# Reading a nanobody interface on ribosomal protein uL24

The starting design is a nanobody that sets all three CDR loops against a largely β-stranded surface of its target, the bacterial large ribosomal subunit protein uL24.

Target: MSIPRIKKGDTVAAIAGVNAGKSGKVLQVVPAKGRVLVEGVNLGKKTLRKTQDTPQGGIVEKEKPMALSNVLLYCPECKKGVRTGRAQDGERRTRKCKSCGHAFDS

Starting nanobody: QVQLAETGGGLVQPGGARTLSCAASESISSFFSVGWYRQAPGKPRELVAEINIYDFTYYGDSLKGRFTISRDNAANTVNLQMNNLAPEDTALYYCNAAKRLGPYRILYWGQGTQVTVSS

The predicted pose of the binder on its target:
Amino acid sequence: MSIPRIKKGDTVAAIAGVNAGKSGKVLQVVPAKGRVLVEGVNLGKKTLRKTQDTPQGGIVEKEKPMALSNVLLYCPECKKGVRTGRAQDGERRTRKCKSCGHAFDS
Amino acid sequence: QVQLAETGGGLVQPGGARTLSCAASESISSFFSVGWYRQAPGKPRELVAEINIYDFTYYGDSLKGRFTISRDNAANTVNLQMNNLAPEDTALYYCNAAKRLGPYRILYWGQGTQVTVSS
């Protein structure tokens, strides 16, 4: 089974557009659309109505989907988005930083 | 109820430096991000700096590397060091913090602290 380049829970860095240089945790990947939601990145504003379920209504923020091609996996040792290679960890393949060898999968 | 308090504003000579601090009514680490925005009269509010729980920092494009944001967990503050201040930096500076609510982020704002750079 191939391991995806980017998956939910990864920390990624945006490399293009108005969000270039921002990093955050992947909230969701939409593989069929080639899109990703990244926590704190590509934010849009939304107005929520005050209801019994949302008494704090008003203007809030929500992450908008970004192209997967616009993000790289963030390496904490290199402190930037990096390209990854694959390594064998027992019977499964893992992702590693091509620059420093940091293992992303435990 | 979250409360944010800004300190460190005031009158500053051109070329001077100043540190703004933002304290919260709860632990700074409970927020996904804390940062600083500013607004001059008649202008839109703009990002100055932001730091998140992963220690990623982001700065507004117009600052030319003069400002530095940092988190001080021992003091429970987020600080903005401003250097080489100029009259165009005169603005009301707001602390801003964000928390996750389901698919949304709830924003909290301080009252603001005025920084005035004399011309």
């Amino acid at each position: 089974m191939s391991i995806p380049r980017i998956k939910k829970g990864d920390t990624v860095a945006a490399i293009a557009g108005v969000n270039a240089g921002k990093s955050g945790k992947v909230l969701q990947v939409v593989p069929a659309k080639g899109r990703v939601l990244v926590e704190g990145v590509n934010l849009g504003k939304k107005t929520l109505r005050k209801t019994q379920d949302t008494p704090q209504g008003g203007i809030v923020e929500k992450e908008k989907p970004m192209a997967l091609s616009n993000v790289l996996l963030y390496c904490p040792e290199c402190k930037k988005g990096v390209r990854t290679g694959r390594a064998q960890d027992g019977e499964r393949r893992t992702r590693k930083c091509k620059s420093c060898g940091h293992a992303f999968d435990s | 109820q979250v409360q944010l308090a800004e300190t460190g504003g005031g009158l500053v000579q051109p070329g001077g430096a100043r540190t703004l601090s933002c304290a919260a009514s709860e632990s700074i680490s409970s927020f996904f991000s804390v940062g600083w925005y500013r607004q001059a009269p008649g202008k839109p509010r703009e990002l100055v700096a932001e730091i998140n729980i992963y220690d990623f920092t982001y700065y507004g494009d117009s600052l030319k590397g003069r400002f530095t944001i940092s988190r001080d967990n021992a003091a429970n503050t987020v600080n903005l060091q401003m250097n080489n201040l100029a009259p165009e930096d005169t603005a009301l500076y707001y602390c801003n913090a964000a928390k996750r609510l389901g698919p949304y982020r709830i924003l909290y704002w301080g009252q603001g602290t005025q920084v005035t750079v004399s011309s």

All structures and outcomes here come from computation, not experiment. Numbering is sequential along each chain, with no antibody scheme.

In CDR1, Phe32 rests on the target's Glu39 and Gly40. In CDR2, Tyr54 meets target Lys25, Phe56 covers Thr11, Ser23 and Tyr74, and Tyr58 lies against Lys22 while hydrogen bonding to the Ser23 backbone. In CDR3, Arg100 pairs with target Glu39 and Glu63, and Tyr104 spans Lys46, Leu48, Val60 and Lys62. Arg105 touches target Leu43 and holds Glu61 through both backbone and charge, while Ile106 sits on Val60 and Leu107 on Glu61.

## I106R

Would we regret ordering I106R?

Prediction: No, binding improves. Isoleucine rests on target Val60, whereas arginine hydrogen bonds to the backbone of Gly57. Reaching that loop probably helps, and this becomes the best design so far.

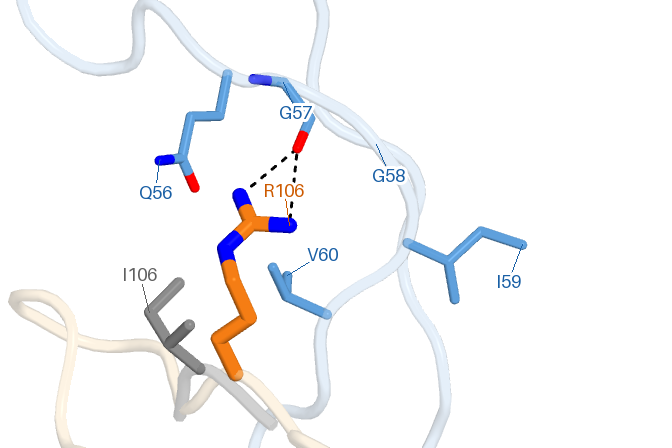
I106R near target Gly57 and Val60, with the old side chain gray, the new one orange and target residues blue. Here and below, any dashes link polar atoms that lie close in one sampled model; the text follows the consensus of the predictions, so the two can differ.

## Y58H + L101A + R106I

Would these changes compromise the hold on the target?

Prediction: Yes, likely so. His58 keeps target Lys22 but loses the Ser23 bond, and Ala101 gives up a faint touch on Val60. Restoring Ile106 undoes the earlier gain, which probably contributes.

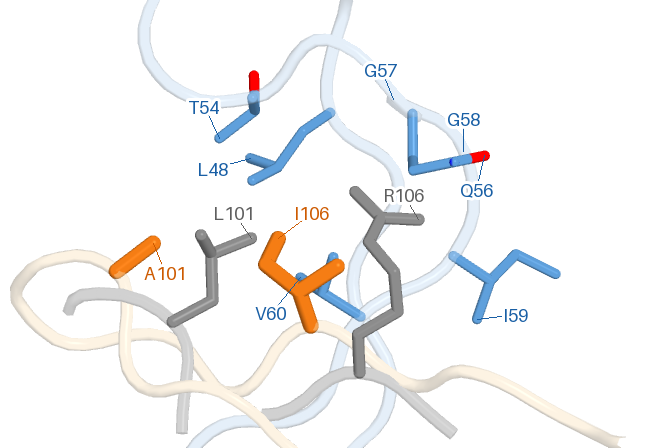
R106I and L101A near target Leu48, Gly57 and Val60.

## F56D + Y58W + Y104L

Gain, loss or no change?

Prediction: A large loss. Asp56 trades ring packing for hydrogen bonds to target Ser23, Trp58 loses its bond there, and Leu104 no longer reaches Lys46. The binder's Tyr54 also shifts and Arg106 releases target Gly57, so no single change can be blamed.

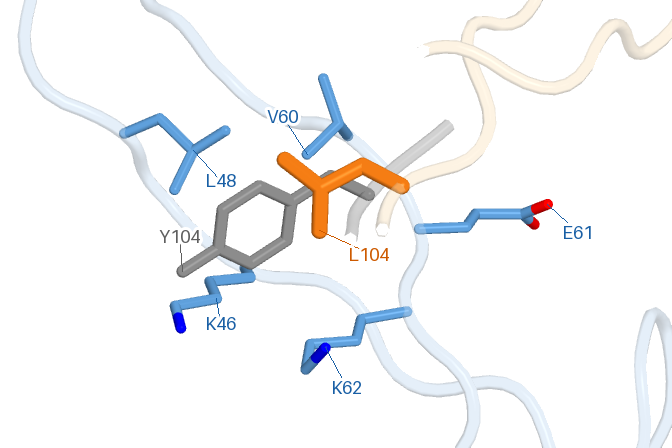
Y104L among target Lys46, Leu48, Val60 and Lys62.

## R100S + L107Y

How would we characterise the effect on binding?

Prediction: Strongly unfavourable. The nanobody no longer settles into a reliable position. Serine cannot replace the salt bridges to target Glu39 and Glu63, and tyrosine may crowd Glu61.

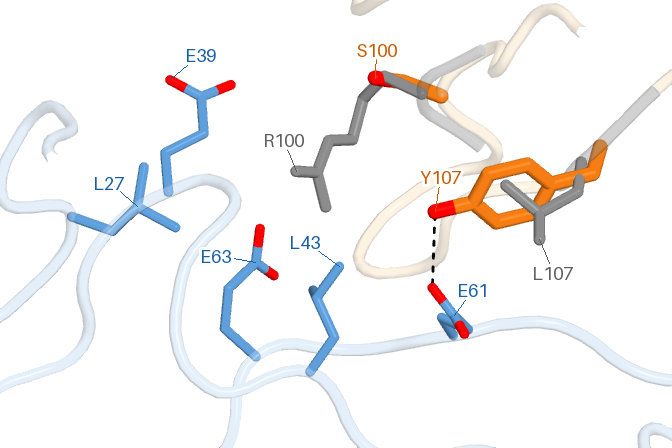
R100S and L107Y near target Glu39, Glu61 and Glu63.

## F32S + R100N + R106E

Is this a stronger binder than the best design so far, or a weaker one?

Prediction: A weaker one. Ser32 and Asn100 only graze target Glu39, and Glu106 brushes Val60 without bonding to Gly57. Ring packing and two salt bridges vanish together, and either could matter.

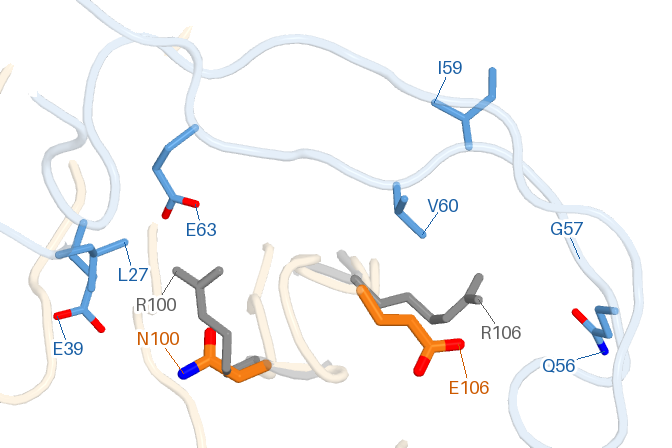
R100N and R106E near target Glu39, Gly57, Val60 and Glu63.

## F32Y + L101I

Is this pair an order we would regret?

Prediction: Not really; binding is about the same. Tyr32 keeps the ring on target Glu39 and Gly40 and adds a bond to the Glu39 backbone, while Ile101 makes no lasting contact. The extra bond brings no evident net benefit, and neither change is kept.

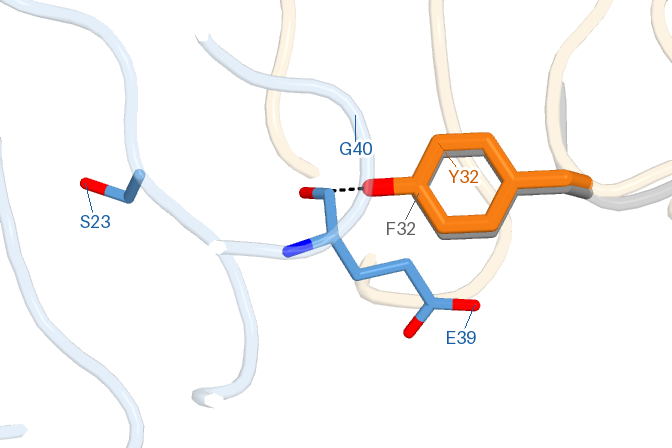
F32Y beside target Ser23, Glu39 and Gly40.

## R106Y

Would R106Y loosen the grip?

Prediction: Unlikely; it stays much the same. Tyrosine exchanges the bond to target Gly57 for packing on Leu48, Gln56 and Val60, and the binder's Tyr108 joins in at Gln56. Packing apparently substitutes for the bond, but Arg106 stays.

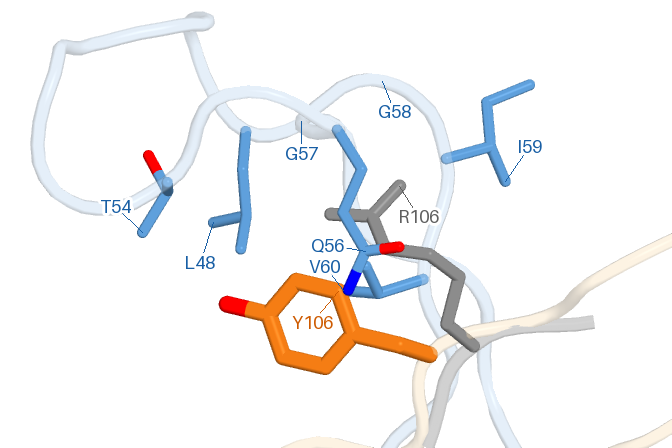
R106Y near target Leu48, Gln56, Gly57 and Val60.

## Y54F

Does Y54F bring a gain, a loss or no change?

Prediction: A loss. In the best design so far, Tyr54 hydrogen bonds to target Glu39. Phenylalanine still rests on Lys25 but lacks the hydroxyl, which suggests that this bond matters.

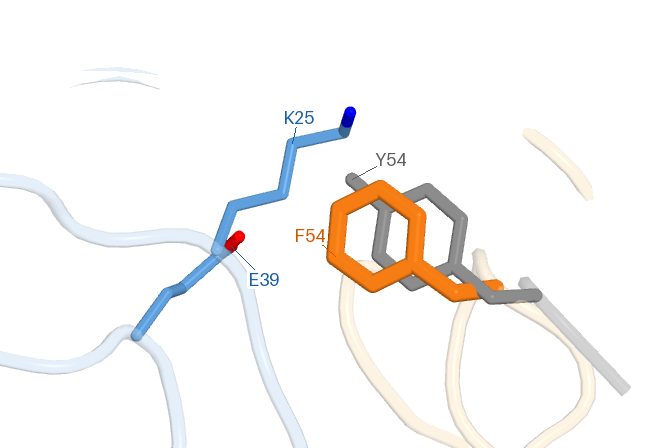
Y54F beside target Lys25 and Glu39.

## R100G + R105S

What does this pair do to binding?

Prediction: It suffers badly, and no dependable pose emerges. The two arginines supply the salt bridges to target Glu39, Glu61 and Glu63. Glycine and serine plausibly leave this acidic patch without partners.

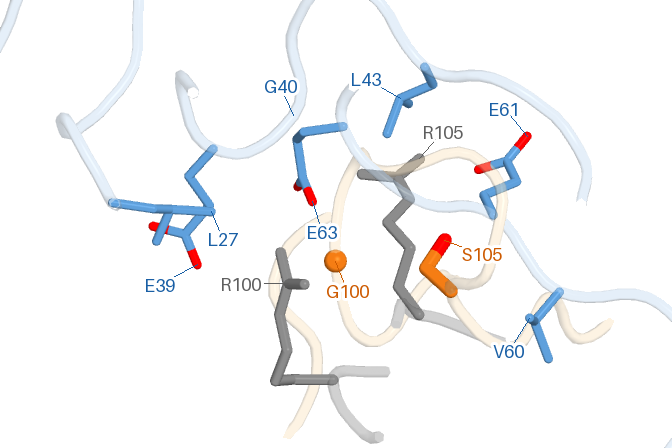
R100G and R105S laid onto the earlier design's pose, near target Glu39, Glu61 and Glu63.

## Y58E + R105Y

Stronger or weaker than the best design so far?

Prediction: Neither; it binds about equally. Glu58 trades the bond to target Ser23 for a salt bridge with Lys22. Tyr105 loses the Glu61 salt bridge but keeps the backbone pairing and packing, adding bonds to Glu63 and the Gly40 backbone. These exchanges may balance, and neither is kept.

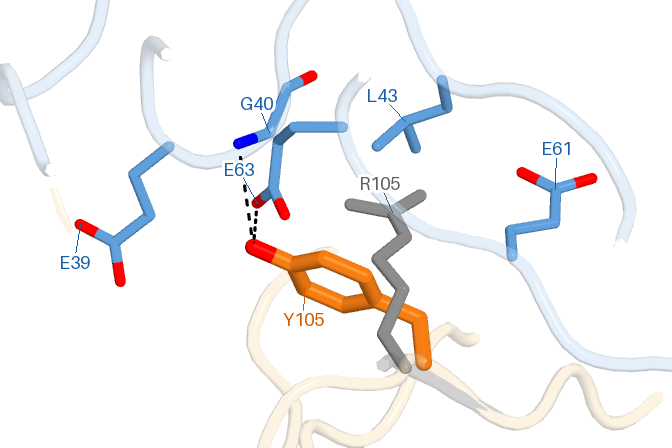
R105Y among target Gly40, Leu43, Glu61 and Glu63.

## Y58N + R105K + L107G

Would we be sorry to have ordered this one?

Prediction: Probably; binding gets much worse, with no trustworthy placement. Lysine preserves the charge at 105, but the binder loses a ring beside target Lys22 and a leucine against Glu61. Lost packing is a plausible cause.

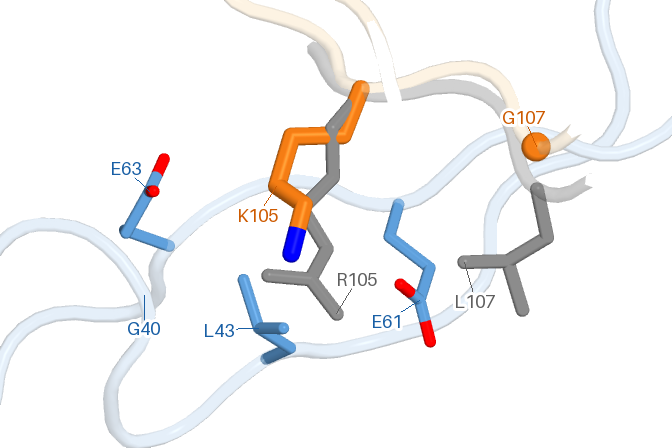
R105K and L107G near target Leu43, Glu61 and Glu63.

## Y104Q + R106Q

Would two glutamines compromise the hold?

Prediction: Yes, severely, leaving the pose uncertain. Glutamine is probably a poor substitute for the broad ring over target Leu48, Val60 and Lys62, although the arginine that bonds to Gly57 is removed too.

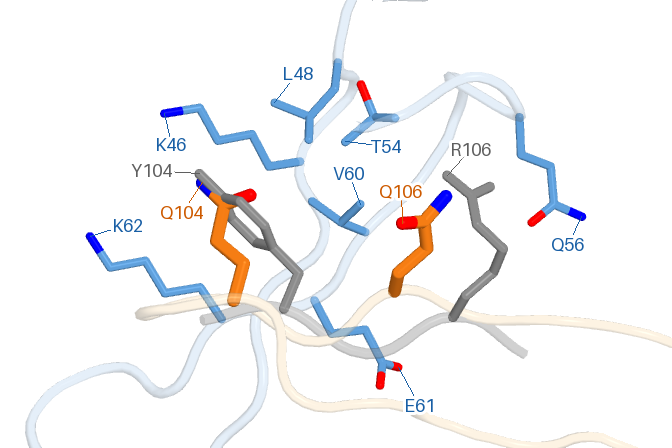
Y104Q and R106Q near target Leu48, Gln56, Val60 and Lys62.

## F56L + Y104A + L107I

Is this a gain, a loss or neither?

Prediction: A large loss, with no convincing pose. The rings covering target Tyr74 and Leu48 both go, and the side chain against Glu61 changes shape. Staying hydrophobic seems insufficient.

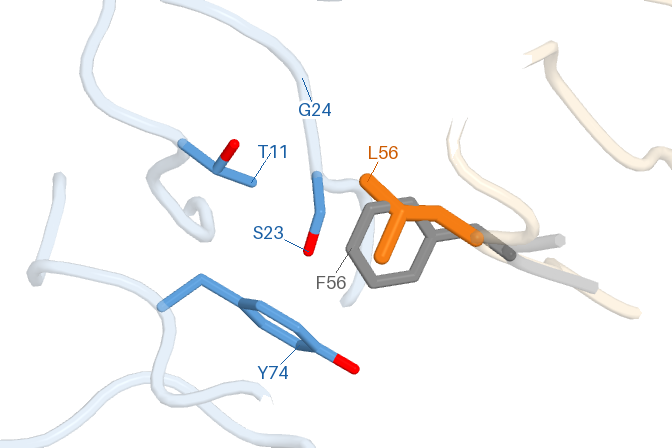
F56L near target Thr11, Ser23 and Tyr74.

## F56V

How should we describe the effect of F56V?

Prediction: Unfavourable. Valine touches target Tyr74 but misses Thr11 and Ser23, and the binder's Tyr54 and Tyr58 lose their hydrogen bonds. The phenylalanine ring may therefore help seat all of CDR2.

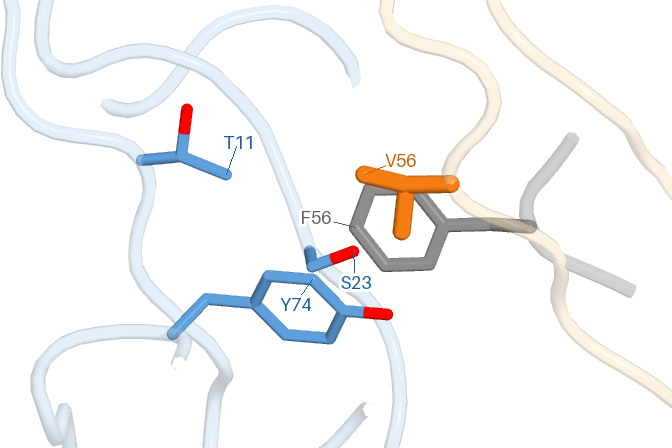
F56V beside target Thr11, Ser23 and Tyr74.

## S33R + P103K

Which fits this design better, stronger or weaker?

Prediction: Stronger. Ser33 has no stable contact, but Arg33 forms a salt bridge with target Glu61. Lys103 lies along Lys62, which proline only skims. The binder's Tyr104 gains a bond to target Lys46, while Tyr58 loses its Ser23 bond and Arg100 releases Glu63. The new salt bridge may help, but the credit belongs to the pair, and both are carried forward.

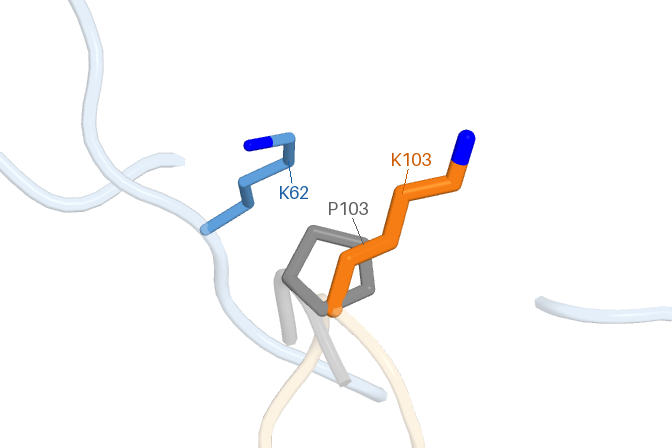
P103K beside target Lys62.

## Y54R + L101E + R105L

Would ordering these three be cause for regret?

Prediction: No, binding improves. Arg54 turns the hydrogen bond to target Glu39 into a salt bridge, despite the like charge of Lys25 nearby. Leu105 gives up salt bridges but packs on Leu43 and Glu61 and retains the backbone pairing, while Glu101 merely grazes Gln56. The binder's Arg100 moves from target Glu39 to Glu63. Each of the three glutamates now has its own arginine, which may explain the gain, and all three changes are kept.

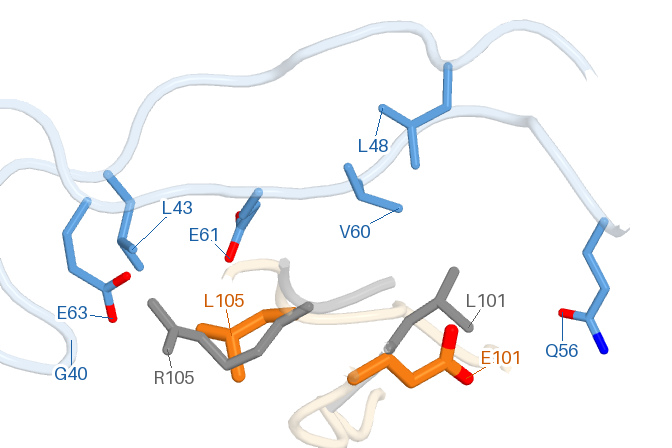
L101E and R105L near target Leu43, Gln56, Glu61 and Glu63.

## What this target wants

The best design overall carries S33R + Y54R + L101E + P103K + R105L + I106R. It has a confidently modelled interface and is predicted to bind far better than the start.

Final nanobody: QVQLAETGGGLVQPGGARTLSCAASESISSFFRVGWYRQAPGKPRELVAEINIRDFTYYGDSLKGRFTISRDNAANTVNLQMNNLAPEDTALYYCNAAKREGKYLRLYWGQGTQVTVSS

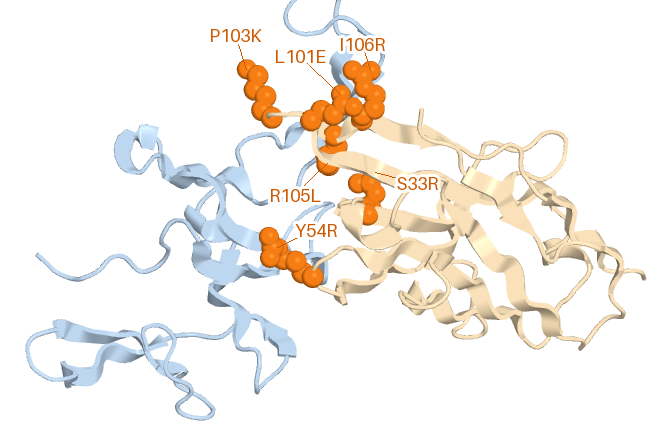
The final complex, with the target pale blue, the binder pale orange and side chains that differ from the start as orange spheres.

The predictions favor positive partners for the target's acidic patch: Arg33 for Glu61, Arg54 for Glu39 and Arg100 for Glu63. Position 54 appears to need a hydrogen bond donor, and every design that replaces Arg100 fares worse, though always alongside other changes.

They also favor rings at binder positions 32, 56 and 104. The evidence is cleanest for Phe56, over target Thr11, Ser23 and Tyr74. Position 106 suits arginine or tyrosine, both of which reach the target loop at Gln56 and Gly57.

At binder position 105, packing on target Leu43 and backbone pairing with Glu61 seem more important than charge, since tyrosine and leucine both serve in suitable company. Tyr58 and Leu107 are reasonable to retain, although neither is tested alone. The changes to avoid are those that shrink the interface rings or leave the target's glutamates unpartnered.